Designing a nanobody against a Planctomycetaceae exo-alpha-sialidase

The site on this exo-alpha-sialidase from a Planctomycetaceae bacterium is made largely of strands, with hydrophobic side chains lying among charged ones. A binder has to cover the greasy patches while leaving nearby charges and backbone groups with partners or access to water. All structures and outcomes here come from a prediction model, and real binding may differ.

Target sequence: MNGPSIAGHATQVAVAWFTRPESRDPQVRLARSQDAGEHFGQVVTIDQERPLGRPAVAVLSDGSAFVCWLRRAAGHSELCAARVVEEGRIATQWTLATVSAGRASGFPRVTADGLAAIVCWTNGNAPDSTVRAVRVSFAR

Starting nanobody: EVQLQASGGGLVQAGGSLRLSCAASRSISTASTNGWYRQAPGKQRELVASISSDGWTFYPDSVKGRFAISRDNAENTVYLQMNSLKPEDTAVYYCNTQWGGFRSFWGQGTQVTVSS

Folding the sequences together gives this model.
């Protein structure tokens, strides 16, 4: 369940993944392509402060990437998100929700609707886990 | 470290408005994101508004068009204008400031109660 996530919009492609590099610190990373996956640009480290992983990514209509993933916190997990814009810059980062600490909790998925992201995740423990969803709209 | 003081909550009738303020003990001009969150009894804390350092705002659909976040860097204060309030907006509201690396700072909550 910690495999990469991929999304595209037109010729823009984004891949997000969870990794443990040589330094033992787990990370969530992102790479983007502007040529439909022929070439990927620089790798962006989204989170290196002990993420739990399970990244999901969408590409918004302006070409930006919306990434969400899980992070450990005291007594619970946090559903984190970031919007990554041109040149790999993280323009926004925030916590969308707290998620209960359970192995059935926090399987985020995301899709784009123009300049909005629709994020869903599981919450709670089997057999009583639930699916939660939020649509987040971006405006200038 | 920064200390955040949220204020402006209270009791209001449905359809009414409130303006929340979050005063920071130091400059927030370099913060990557400022946000307002809420938690109703028995529910998870959830985002209701955020504003990025370059001025982009983000809202879940449940409040879009009704809530507006703004930031005054000169006063080190973040505001949440809440209009057309509904009973389901009843919650404790918390402000949050984040710097890079997800270093998060939370204010104490302020209660908002919307009566029908």
């Amino acid at each position: 369940m910690n495999g990469p996530s991929i999304a595209g919009h037109a010729t823009q492609v984004a891949v997000a993944w969870f990794t443990r590099p040589e330094s033992r610190d787990p990370q969530v990373r992102l790479a983007r392509s502007q040529d439909a996956g022929e070439h990927f640009g620089q790798v962006v480290t989204i989170d290196q402060e002990r993420p739990l992983g399970r990244p999901a990514v969408a590409v918004l209509s302006d070409g930006s990437a919306f990434v969400c993933w899980l992070r450990r916190a005291a007594g619970h997990s946090e559903l984190c998100a970031a919007r990554v814009v041109e040149e790999g810059r993280i323009a926004t980062q925030w916590t969308l929700a707290t998620v209960s600490a359970g192995r059935a909790s926090g399987f985020p998925r995301v899709t784009a609707d123009g300049l909005a992201a629709i994020v869903c995740w599981t919450n709670g423990n089997a057999p009583d886990s639930t699916v939660r969803a939020v649509r987040v709209s971006f405006a200038r | 470290e920064v200390q955040l003081q949220a204020s402006g909550g209270g009791l209001v009738q449905a359809g009414g408005s409130l303006r929340l303020s979050c005063a920071a003990s130091r400059s927030i001009s370099t913060a990557s994101t400022n946000g307002w969150y809420r938690q109703a009894p028995g529910k998870q804390r959830e985002l209701v508004a955020s504003i990025s350092s370059d001025g982009w705002t983000f809202y879940p659909d449940s409040v879009k068009g009704r809530f507006a976040i703004s930031r005054d860097n000169a006063e080190n204060t973040v505001y949440l204008q809440m209009n057309s309030l509904k009973p389901e907006d009843t919650a404790v509201y918390y402000c949050n400031t984040q710097w890079g690396g997800f270093r998060s700072f939370w204010g104490q909550g302020t209660q908002v109660t919307v009566s029908s």

Both chains are numbered sequentially, without an antibody numbering scheme. Every change is in the nanobody, and each variant is compared with the working design, the best one up to that point.

The first variant combines D54L and F58D in CDR2. D54 forms a salt bridge with target R89, and F58 rests against target W94, V136 and F138. It ranks far lower, and the model cannot place it reliably. Losing an ion pair and putting a charge on a hydrophobic patch could each be responsible.

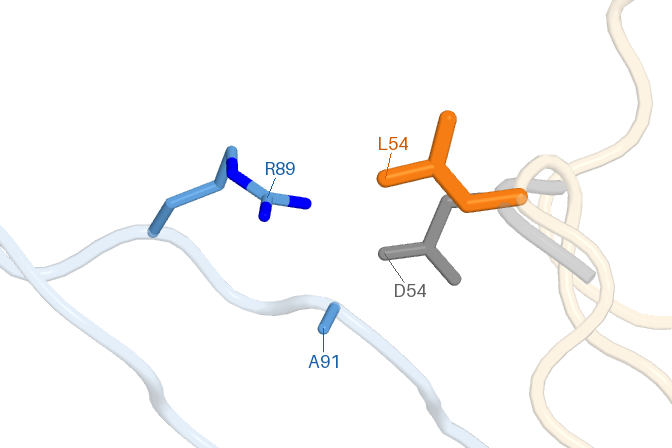
D54L overlaid on the earlier pose near target R89 and A91, with the old side chain gray, the new one orange and target residues blue. Here and below, any dashes link polar atoms that lie close in one sampled model; only those that persist from model to model count as bonds in the text.

S52T enlarges a serine lying against target T92, while F58R replaces the same aromatic ring. Computed binding goes down sharply, with no dependable pose. Arginine may suit the hydrophobic patch no better than aspartate, though threonine could also crowd its neighbors.

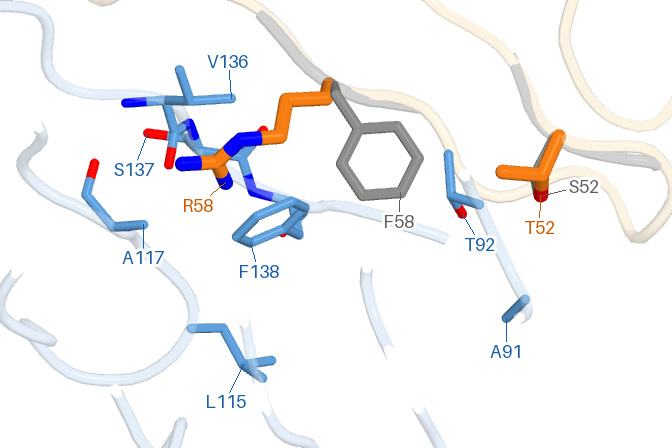
F58R and S52T overlaid on the earlier pose, with target T92, V136 and F138.

Next come S50L in CDR2 and G101L in CDR3. S50 has no lasting target contact, and G101 only grazes target E49, R71 and Q93. This is a better predicted binder and becomes the working design. L50 meets target W94, and L101 reaches target I46, D47, I90 and Q93. The pose shifts, breaking the salt bridge from binder D54 to target R89. Added hydrophobic burial probably outweighs that loss, but neither leucine can be credited alone.

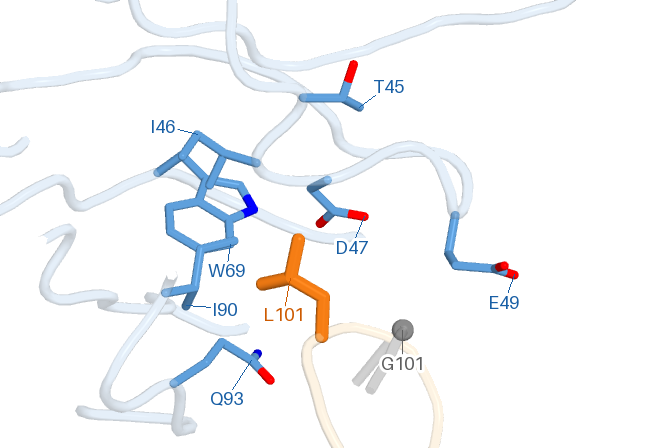
G101L among target I46, D47, I90 and Q93.

D54S removes a carboxylate that now just brushes target R140, and L101A shortens the new CDR3 leucine. The variant is inferior by the score. S54 finds no steady partner, while A101 touches target T45 and I46 but gives up D47, I90 and Q93. Reduced packing is a likely cause, although the lost charge may matter too.

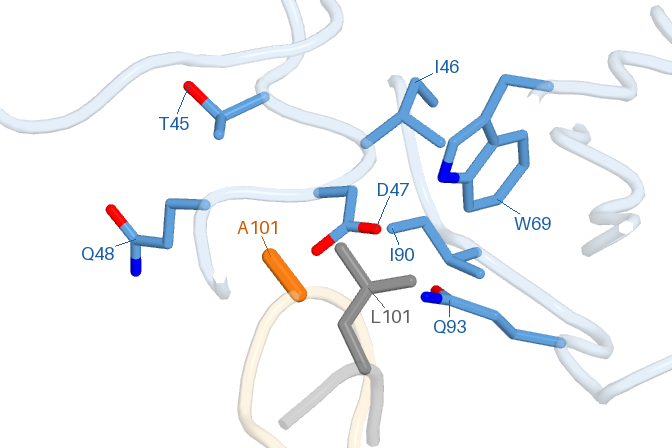
L101A beside target T45, I46, I90 and Q93.

D54N neutralizes that same aspartate, and F102W enlarges a CDR3 ring lying along target D47, Q48 and E49. The pair is predicted to weaken binding greatly and yields no trustworthy complex. The indole may be too bulky, but its effect cannot be separated from that of the charge.

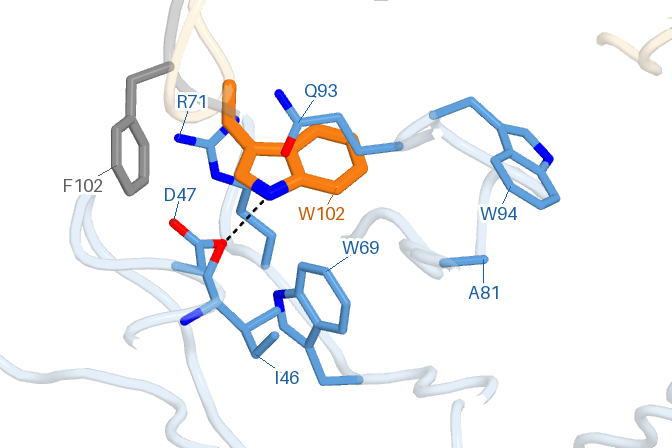
F102W with target D47, W69, R71 and Q93.

S52H replaces a serine now at the fringe of target T92, and F102N takes the ring away from target D47, Q48 and E49. The result ranks much lower, and its placement is uncertain. Histidine might crowd the target strand, while asparagine offers less surface than phenylalanine.

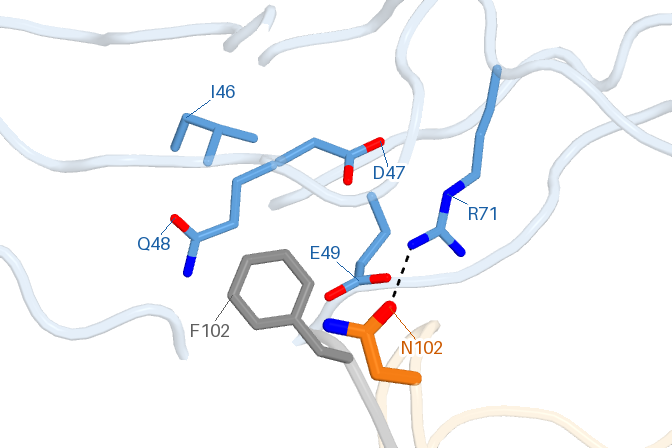
F102N near target D47, Q48 and E49.

D54H and L101F put rings in place of the aspartate near target R140 and the leucine against target I46, D47, I90 and Q93. This is a far poorer predicted binder, with no settled pose. A rigid phenyl group may not fit where leucine does, or the missing carboxylate may be the problem.

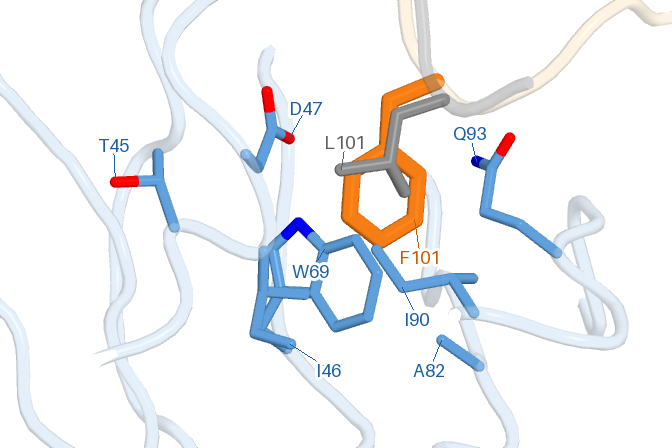
L101F overlaid on the earlier pose, among target I46, D47, I90 and Q93.

S52G, on its own, deletes the side chain that skims target T92. Computed binding goes up substantially, and the change joins the working design. Glycine itself makes only light contact with target A91 and T92, but the pose moves. Binder S53 now hydrogen-bonds to target R89 and pairs backbone to backbone with target A91, and binder D54 forms a salt bridge with target R83. Binder Y37 loses its hydrogen bond to target T95, and binder W56 leaves target T92 and W94. Glycine's small size or backbone freedom probably lets CDR2 settle against the strand, which would also fit the earlier results with threonine and histidine.

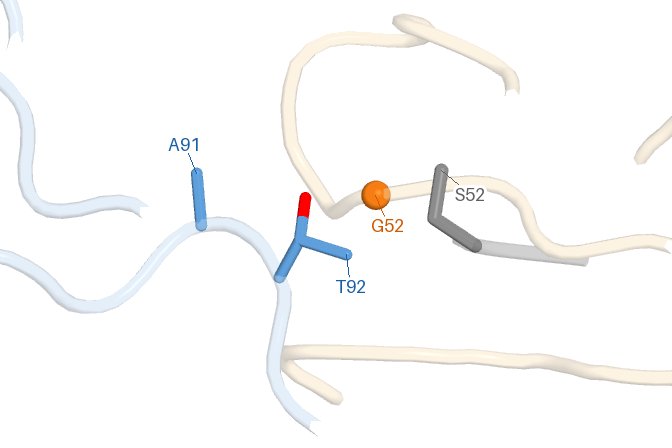
S52G next to target A91 and T92.

T57I alters a CDR2 residue whose backbone hydrogen-bonds to that of target A139, and Q98H a CDR3 residue in slight contact with target Q93 and W94. The variant ranks far lower. H98 lies against both residues and bonds to the backbone of target Q93, but I57 loses hold of the target. In the shifted pose, binder W56 parts from target D62, R83 and L115. The CDR2 losses seem to outweigh what CDR3 gains.

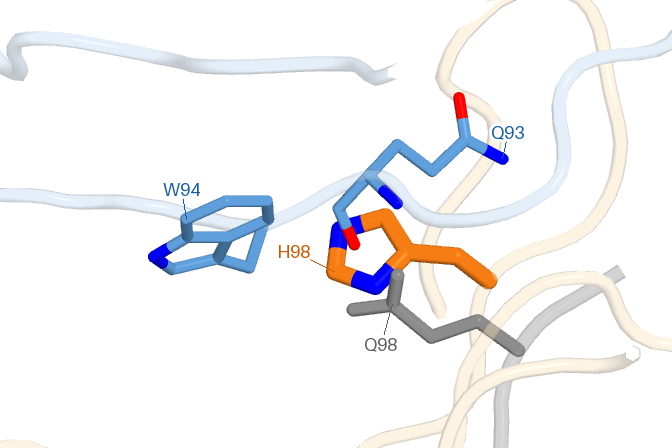
Q98H beside target Q93 and W94.

T57D changes the same backbone partner of target A139, while F58Q replaces the ring on target V136 and F138. By the score this is greatly inferior, and no convincing complex emerges. Each polar replacement for F58 has now fared badly, suggesting a need for hydrophobic cover, though each came with another change.

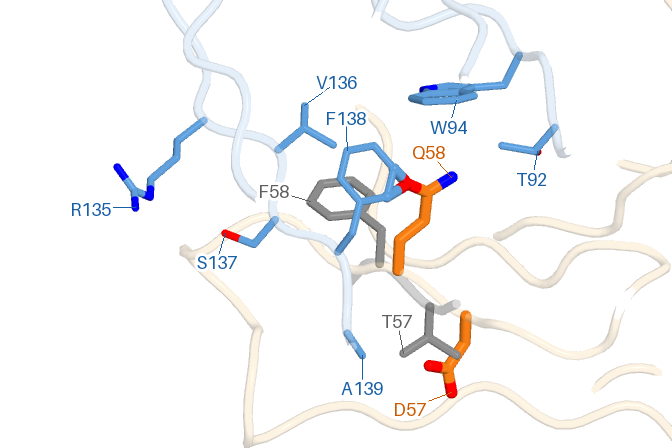
F58Q and T57D with target V136, F138 and A139.

T33S removes just a methyl group from the CDR1 threonine that hydrogen-bonds to the backbone of target Q93. Computed binding drops steeply, and the model cannot settle on a pose. Serine keeps the hydroxyl, so the contacts do not explain this. Threonine's branching may hold the hydroxyl or the loop in position.

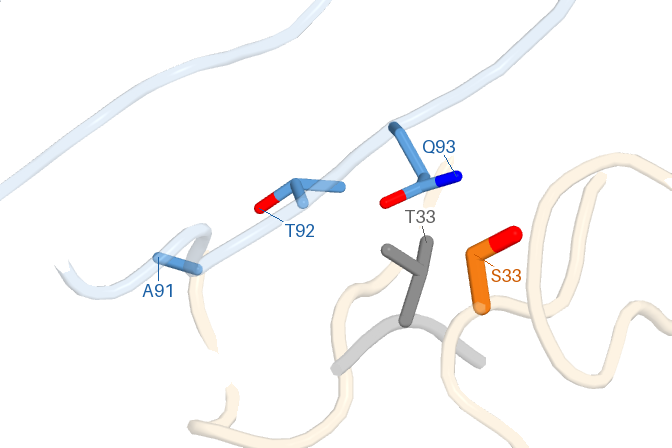
T33S near target A91, T92 and Q93.

L50S and L101A shrink both leucines. L50 lies against target W94, and L101 now touches target D47, W69 and Q93, with a backbone hydrogen bond to Q93. The variant is a much poorer predicted binder and lacks a reliable pose. This fits a need for hydrophobic bulk at one or both positions.

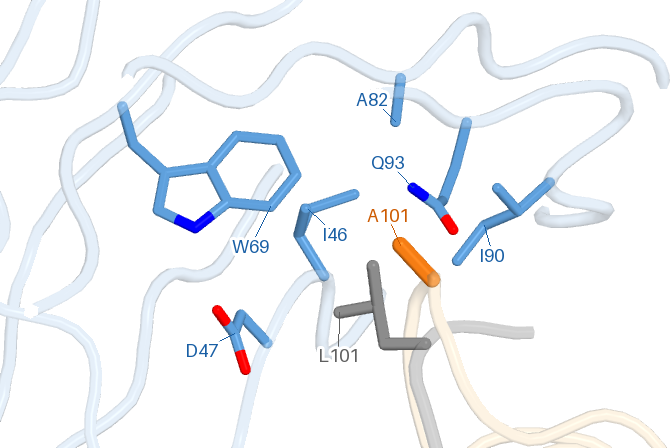
L101A with target D47, W69 and Q93.

W56S strips out the CDR2 indole that spans target D62, R83, L115, F138 and R140. It is predicted to weaken binding severely, leaving the complex ill defined. As a lone change, it shows how much the model relies on this residue, probably because a broad ring can cover both hydrophobic side chains and arginine stems.

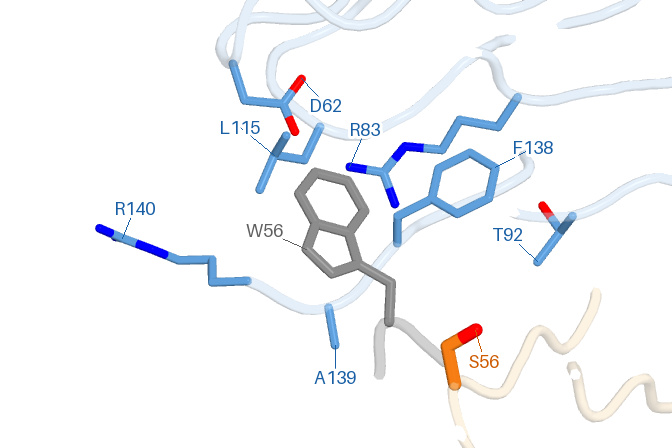
W56S among target D62, R83, L115, F138 and R140.

T33I removes the hydroxyl available to the target Q93 backbone, and L50W enlarges the leucine against target W94. Together they rank far lower, without a credible pose. Isoleucine keeps the branching but cannot make a side-chain hydrogen bond, and tryptophan may overfill its space.

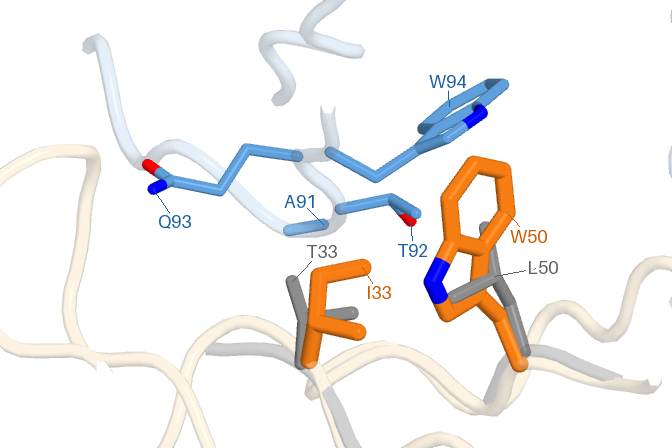
L50W and T33I overlaid on the earlier pose, beside target Q93 and W94.

S32I replaces a CDR1 serine loosely touching target I90 through Q93, and R103K swaps a CDR3 arginine with no steady target contact. The variant is superior by the score, and both changes are carried forward. I32 fits against target I90, T92 and Q93, while K103 also lacks a partner. Binder S53 adds a hydrogen bond to the target A91 backbone, and binder L101 loses its bond to target Q93. Closer packing by isoleucine is the likelier explanation, though it is not tested alone.

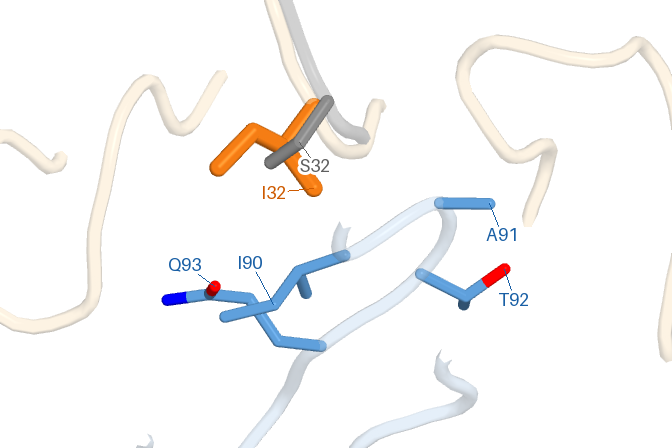
S32I against target I90, T92 and Q93.

D54E lengthens the aspartate that pairs with target R83 and touches target A91, and T57P alters the backbone partner of target A139. Computed binding falls a long way, and the pose becomes unreliable. Proline has no amide hydrogen and restricts the backbone, while glutamate may misplace the charge.

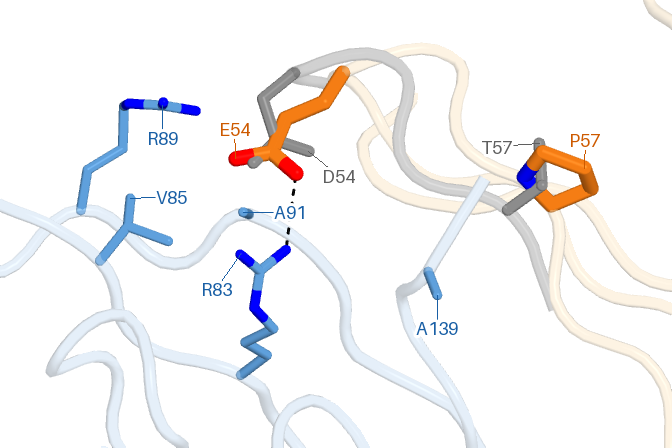
D54E and T57P with target R83, A91 and A139.

Q98N shortens the glutamine at the edge of target Q93 and W94. It ranks about level, and the working design keeps glutamine. N98 hydrogen-bonds to the backbone of target Q93, and binder F102 gains contact with target D47. The new bond may merely replace one to water.

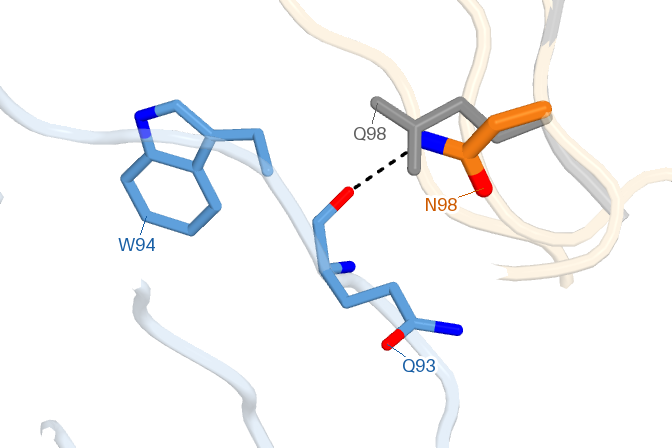
Q98N beside target Q93 and W94.

The best design overall carries S32I, S50L, S52G, G101L and R103K. It ranks far higher than the start, and its interface is modelled with confidence.

Final nanobody: EVQLQASGGGLVQAGGSLRLSCAASRSISTAITNGWYRQAPGKQRELVALIGSDGWTFYPDSVKGRFAISRDNAENTVYLQMNSLKPEDTAVYYCNTQWGLFKSFWGQGTQVTVSS

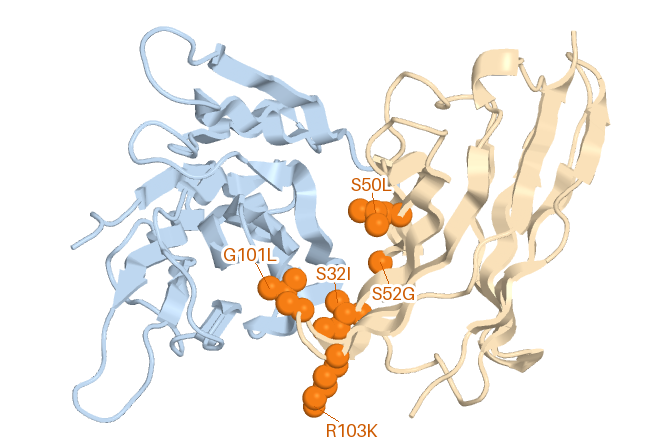
The final complex, with the target pale blue, the binder pale orange and side chains that differ from the start as orange spheres.

The predictions favor a binder that fits closely along target I90 to W94 and also covers target V136 to R140. The clearest evidence, from single changes, is for glycine at binder position 52, threonine at 33 to bond with the target Q93 backbone, and tryptophan at 56 across target R83, L115 and F138. Paired changes suggest medium aliphatic side chains at binder positions 32, 50 and 101, facing target I90, W94 and W69 respectively. They also support keeping binder F58 on target V136 and F138, and binder F102 against target E49 and R71. The polar anchors to preserve are binder S53 with target R89 and A91, binder D54 with target R83, and the binder T57 backbone with target A139. Binder position 98 accepts either amide side chain. The predictions argue against shrinking T33 or W56 and, less directly, against bulk at 52, polar residues at 58, proline at 57 and larger rings at 50, 101 or 102.